Q: The target is an ergosterol biosynthesis protein-like protein from Phyllosticta.

Target sequence: MSSLLSYLPQAEGLLPKWLFQIGITAVGNLVQAYKTLQFTAQVYMSPDERVKPPPGASHPSLTSPLHSRTFGTWTLLQGLVRLYASYHVHEAGWYQLALITNVVAMWHFGSEWLLFGSVKWNKGLAAPVTVSVLTTAWMLLQYSEYVKA

Starting binder: GGAGKILIAIAASALASMIEDDEDLLRIVRDALDDDDDDDDDESDQRALFLLLILLQLTYNFDALEAAVDDDDDDTKKRIRKKRKKAVRALLR

Co-folded model of the target and the binder:
């Protein structure tokens, strides 16, 4: 138990530990996105009820197997950035790159919901939008605590 | 400060929306949040925000697991919901 705790980021505060957690979670999200459409379809629920649910989903979604795998691959990439940044929060480049990944996620989900109208608001979308917005805000508020001039 | 409380409120609202169907879980989370409101400093705010974000992610993952189970398999769905409650209680300790 104590040896597992030594793998956590050792920098002070909870933000590095949160970045580590969402980085690790991204690996699970990749596996889920490759194994089933259900995970990805919950995020990308179509507002058009005439759209047939994809295989393994109970709700309308424009998600295809290729889209799900692409989403998983993107999730892994941004998760790895956040994971490595969790060990380098004092380095401006790593901090900013992790911050950018959260801004990109916020833009993607926000634009698909509000600009393109391709996705309706739902519980599956609420989680990634809330996480990306709050992590962005948290990192902006804590920037000067980690990145010293 | 004020910004930290706003973030906590947003996180709590999102979590409540995701677990609104589970009255027992809602009560557990609300009781934990009320206890956490004793301190008004930046470290307490970060602790609350961290906890709420982890709970949000945990709930999302369990909802995805439950959604992948066949609609007719009530026993598996009950086991998943039981594991979710157990995980939430462990996290709040």
């Amino acid at each position: 138990m104590s040896s597992l705790l030594s793998y956590l980021p050792q920098a002070e505060g909870l933000l590095p530990k949160w970045l580590f957690q969402i980085g690790i979670t991204a690996v699970g999200n990749l596996v889920q996105a490759y194994k089933t459409l259900q995970f990805t379809a919950q995020v990308y629920m179509s507002p058009d009820e005439r759209v047939k649910p994809p295989p393994g989903a109970s709700h309308p979604s424009l998600t295809s197997p290729l889209h799900s795998r692409t989403f998983g691959t993107w999730t892994l990439l941004q998760g790895l950035v956040r994971l490595y940044a969790s060990y380098h929060v004092h380095e401006a480049g790593w901090y900013q790159l992790a911050l950018i990944t959260n801004v990109v996620a916020m833009w993607h989900f926000g634009s698909e919901w509000l600009l393109f109208g391709s996705v309706k608001w739902n519980k599956g979308l609420a989680a990634p939008v809330t996480v990306s917005v709050l992590t962005t805000a948290w990192m902006l508020l804590q920037y000067s605590e980690y990145v010293k001039a | 400060g004020g910004a930290g409380k706003i973030l906590i409120a947003i996180a709590a609202s999102a979590l409540a929306s995701m677990i609104e169907d589970d009255e027992d879980l809602l009560r557990i989370v609300r009781d934990a949040l009320d206890d956490d409101d004793d301190d008004d400093d930046d470290e307490s705010d970060q602790r609350a925000l961290f906890l709420l974000l982890i709970l949000l992610q945990l709930t999302y993952n369990f909802d995805a697991l439950e959604a992948a189970v066949d609609d007719d398999d009530d026993d598996t769905k009950k086991r998943i919901r039981k594991k979710r409650k157990k995980a939430v209680r462990a996290l709040l300790r």

A: All structures and effects here are computed predictions, not measurements.

Q: Binder A11 grazes target L134, and binder N61 grazes target T25 and N29. Should A11D with N61K be considered a gain-of-binding mutant?

A: No, predicted binding falls sharply, and no reliable pose emerges. Charge may be unwelcome at either site, but the two replacements cannot be separated.

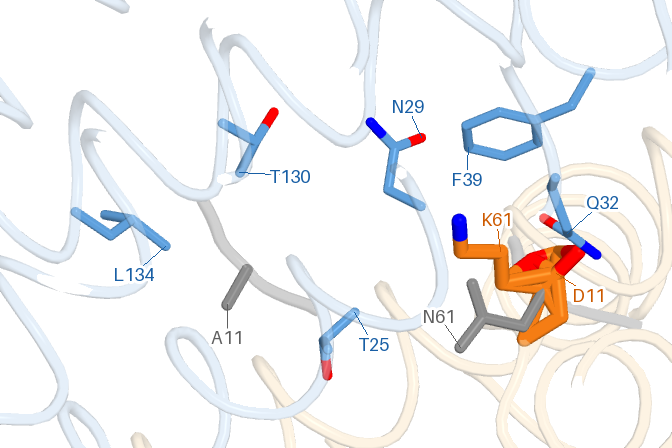
Binder N61K and A11D near target T25, N29 and L134, with old side chains gray, new ones orange and target residues blue. Dashes in these pictures mark polar contacts in a single prediction; only those that persist from model to model count as bonds in the text.

Q: Binder K82, in helix 4, has no stable target contact. Is K82E expected to keep, gain or lose binding?

A: It is likely to keep it. Glutamate makes no lasting contact either, which probably explains why reversing the charge matters little. The starting design remains the current lead.

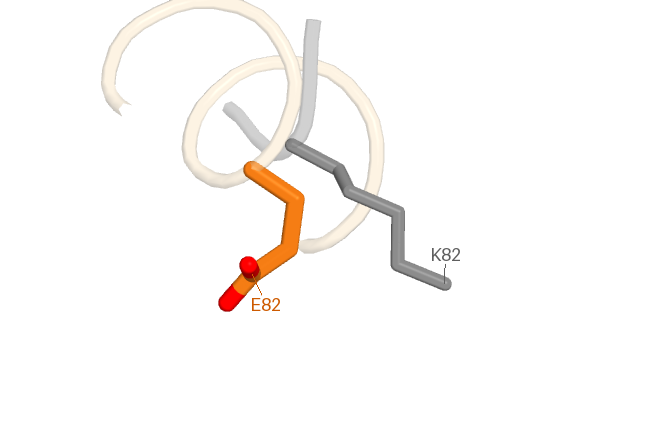
Binder K82E, with no target residue close enough to show.

Q: Binder A11 brushes target L134, and binder I54 rests on target W18. Does A11K with I54L bind less or more avidly than the current lead?

A: Much less avidly, by prediction, with no dependable pose. Leucine is a mild change, so a long, charged lysine beside target L134 is the likelier culprit, though it is not isolated.

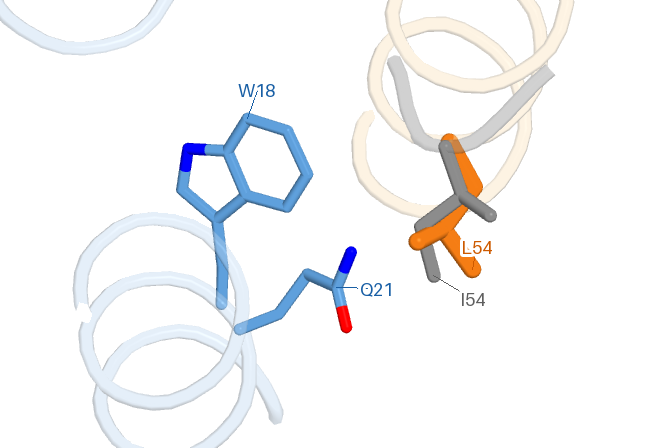
Binder I54L beside target W18 and Q21.

Q: Binder Q46 hydrogen-bonds to target Q142, while binder A68 has no persistent contact. Does Q46E with A68Q count as a gain?

A: Yes, it gains predicted binding and becomes the current lead. E46 keeps the bond to target Q142, adds one to the target's L14 backbone, and packs against target G13, L14 and W138. Q68 reaches target Q38. A carboxylate is well suited to accepting a backbone hydrogen bond, but either replacement could be responsible.

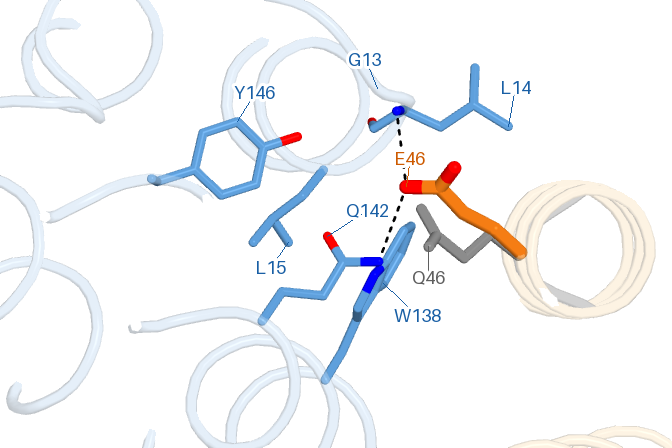
Binder Q46E among target G13, L14, W138 and Q142.

Q: Binder F50 nestles against target L14, K17, W18 and W138, and binder A64 against target F39. What is expected of F50I with A64F?

A: It is likely to lose much of its binding, and its placement is uncertain. Isoleucine, branched near the backbone, may fit the aromatic pocket poorly, or the added phenylalanine may crowd target F39.

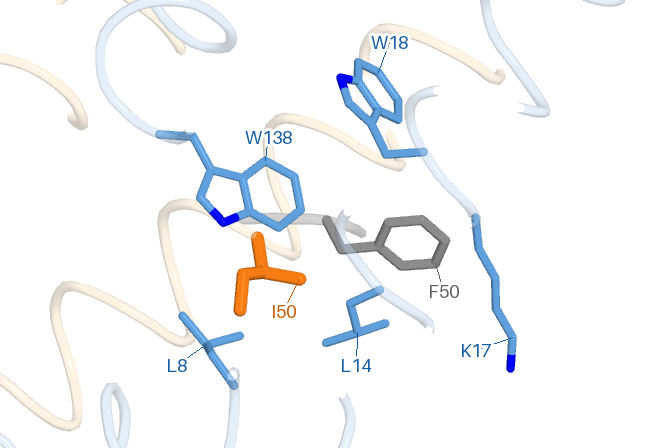
Binder F50I near target L14, K17, W18 and W138.

Q: Binder E46 bonds to target Q142 and the L14 backbone, and binder Y60 lies on target G124 and A127. Is E46D with Y60K a weaker or stronger binder?

A: Far weaker, the prediction says, with no trustworthy pose. Aspartate may be too short to reach both partners, or lysine may substitute badly for a ring on a nonpolar surface.

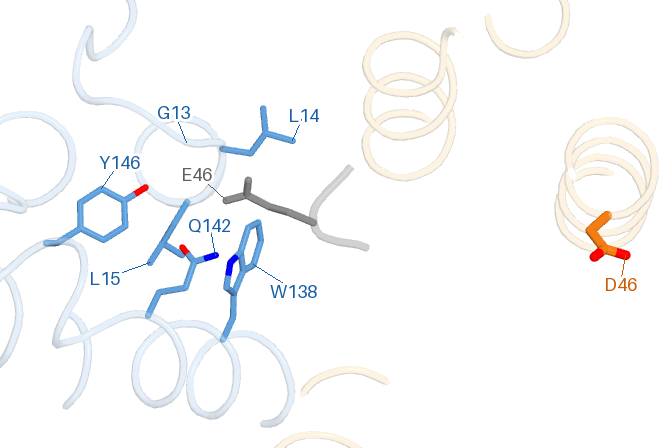
Binder E46D, overlaid on the earlier design's pose, near target L14, W138 and Q142.

Q: Binder S17 only skims target K123. Should S17Y be considered a gain-of-binding mutant?

A: Yes, a gain is predicted, and it becomes the current lead. The ring spreads over target W121, N122, K123 and A126, apparently covering surface that serine cannot reach. Binder E20 also forms a salt bridge with target K123, and binder M18 shifts from target A127 to K123.

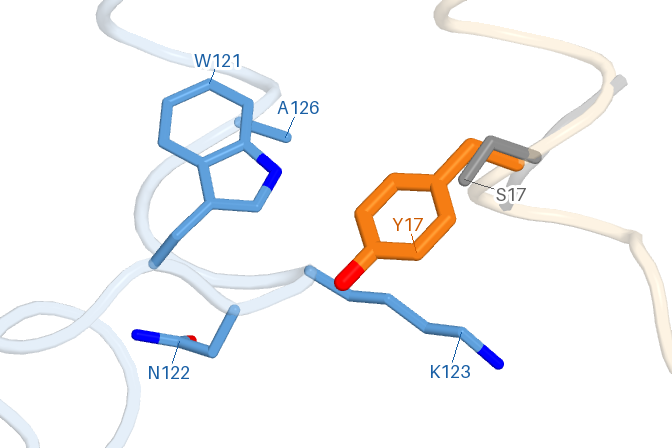
Binder S17Y against target W121, N122, K123 and A126.

Q: Binder A14 sits on target T130, and binder A64 on target F39. Should A14T with A64G keep, gain or lose binding?

A: It is likely to gain, and both replacements are carried forward. T14 hydrogen-bonds to target T130 and also touches A126, while G64 only brushes target F39 and Q42. Binder M18 returns to target A127. The new bond is a plausible cause, though glycine may also relieve crowding.

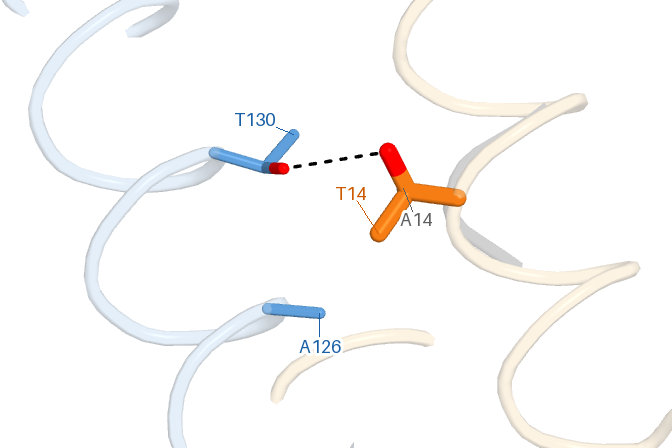
Binder A14T beside target A126 and T130.

Q: Binder A3 touches target L141, and binder L53 lies among target W18, V131, L134 and W138. How avidly does A3V with L53E bind, compared with the current lead?

A: Much less avidly, in the prediction. V3 still meets target L141. E53 keeps target W18 and bonds to Q21, but abandons V131, L134 and W138. Putting a charge into this hydrophobic patch is probably the main cost.

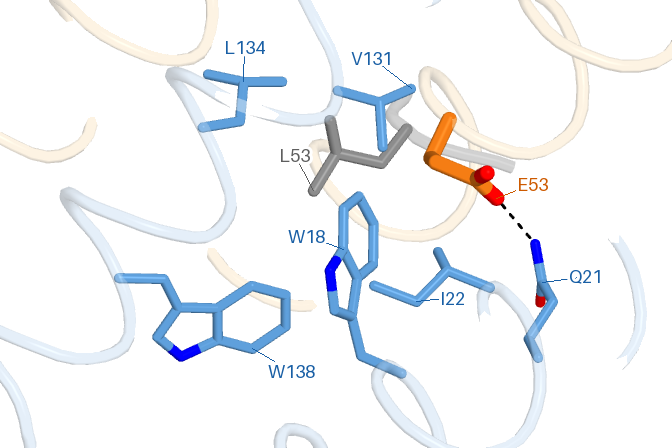
Binder L53E near target W18, Q21, V131, L134 and W138.

Q: Binder F50 fills the site by target W18 and W138, and binder Y60 now covers target F39, V43, A127 and P128. Is F50V with Y60I a gain?

A: No, a large loss is predicted, with no convincing pose. Both rings give way to smaller, beta-branched side chains that may leave gaps, and either could be to blame.

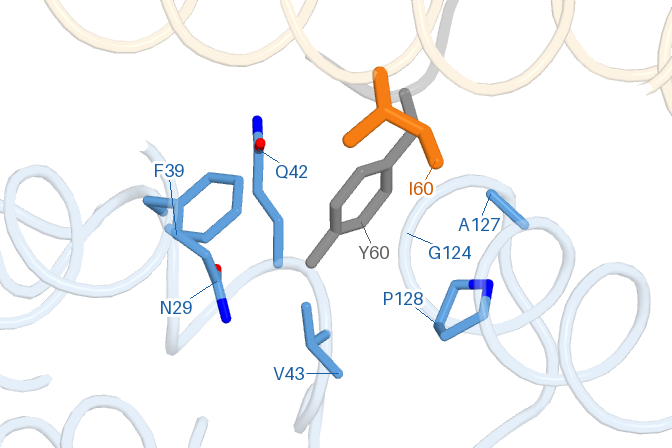
Binder Y60I near target F39, V43, A127 and P128.

Q: Binder A67 lightly touches target Q38 and Q42. What is the expectation for A67V?

A: It is likely to lose binding. Valine packs against target Q38, and binder I54 picks up target Q21, so the contacts do not explain the loss. Valine's weaker preference for helices might contribute.

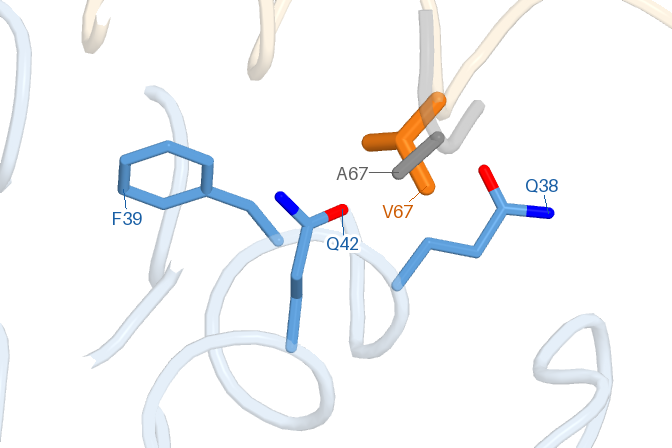
Binder A67V beside target Q38, F39 and Q42.

Q: Binder A11 grazes target T130 and L134, and binder Y17 covers target W121, N122, K123 and A126. Does A11T with Y17S bind less or more avidly?

A: Far less avidly, as modelled, without a credible pose. Serine undoes an earlier gain, yet earlier designs dock with it, so threonine is also suspect. Position 11 may have room for little beyond alanine.

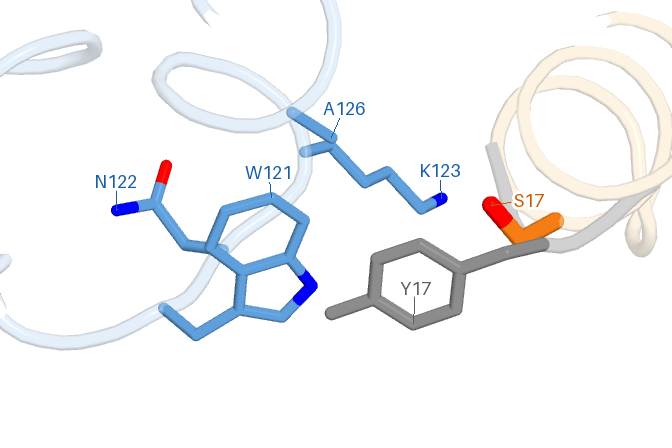
Binder Y17S near target W121, N122, K123 and A126.

Q: Binder T14 bonds to target T130 and touches A126, while binder M18 rests on target A127. Should T14I with M18F be considered a gain?

A: No, predicted binding drops steeply. I14 still touches target T130 but cannot hydrogen-bond through its side chain. F18 contacts target K123, A126 and A127, with a backbone bond to K123, while binder L7, Y17 and E20 each give up a contact. The missing hydroxyl or the bulkier ring may unsettle helix 1.

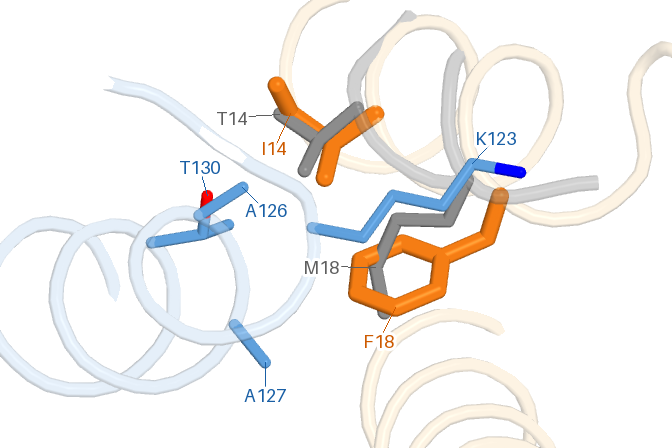
Binder M18F and T14I beside target K123, A126, A127 and T130.

Q: Binder I54 leans on target W18. Is I54Q expected to keep, gain or lose binding?

A: It is likely to gain, and becomes the current lead. Glutamine retains target W18 and hydrogen-bonds to target Q21. Binder Q57 adds a bond to target T25, and binder L56 reaches target V131. An amide seems to suit this polar edge of the hydrophobic patch.

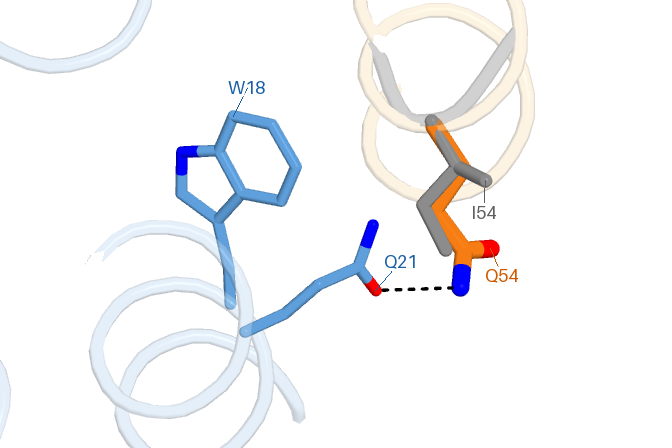
Binder I54Q beside target W18 and Q21.

Q: Binder K86, in helix 4, has no lasting target contact. Does K86A bind less or more avidly?

A: About equally avidly, by prediction, so the current lead stays. Alanine also makes no stable contact, suggesting that this position lies outside the interface.

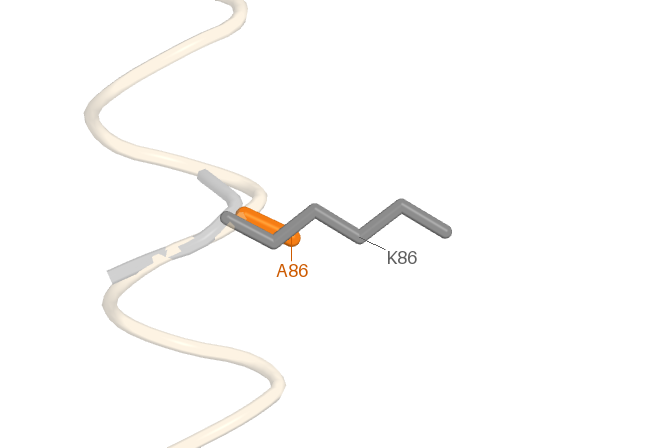
Binder K86A, with no target residue near enough to show.

Q: Binder F50 contacts target L14, K17, W18 and W138, while binder Q57 touches target W18 and bonds to Q21 and T25. Is F50L with Q57M a gain-of-binding mutant?

A: No, it is predicted to be neutral and is not carried forward. L50 keeps all those partners but K17. M57 trades its hydrogen bonds for packing on target W18 and V131, and binder E46 loses its bond to target Q142. Leucine may fit where isoleucine and valine do not, and methionine's packing may offset the lost bonds.

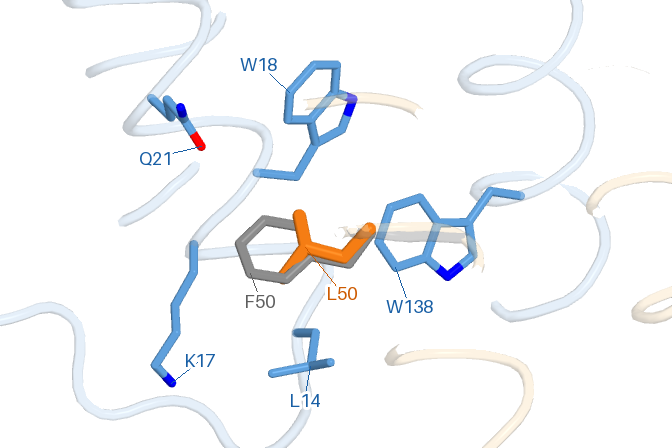
Binder F50L near target L14, K17, W18 and W138.

Q: Which design is best overall, and what does this target want?

A: The best carries A14T, S17Y, Q46E, I54Q, A64G and A68Q. It is predicted to bind far better than the start, with a confidently modelled interface.

Final binder: GGAGKILIAIAASTLAYMIEDDEDLLRIVRDALDDDDDDDDDESDERALFLLLQLLQLTYNFDGLEAQVDDDDDDTKKRIRKKRKKAVRALLR

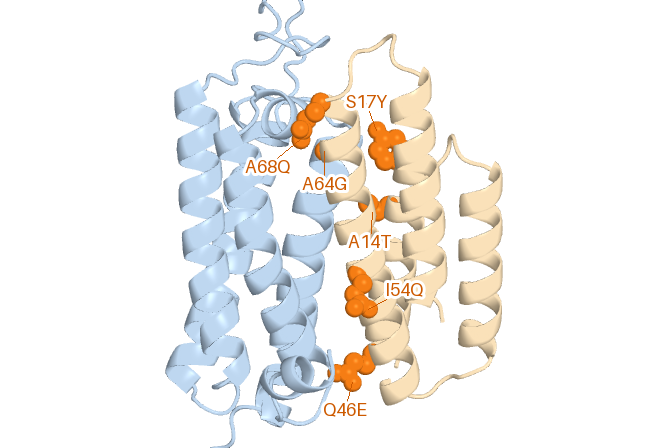
The final complex, with the target pale blue, the binder pale orange and changed side chains as orange spheres.

The predictions favor a hydrophobic center on binder helix 3, with L53 and either phenylalanine or leucine at 50 against target W18 and W138, and Y60 over target F39 and P128. Around it, they favor hydrogen-bonding partners: binder E46 for target Q142 and the L14 backbone, and binder Q54 for target Q21. On helix 1, they favor an aromatic at binder position 17 beside target W121 to K123, and a small hydroxyl side chain at 14 for target T130.

Binder positions 11, 64 and 67 appear best kept small. The predictions discourage charge at 53, beta-branching at 50, a shorter acid at 46 and losing the ring at 60, although those warnings all come from paired replacements.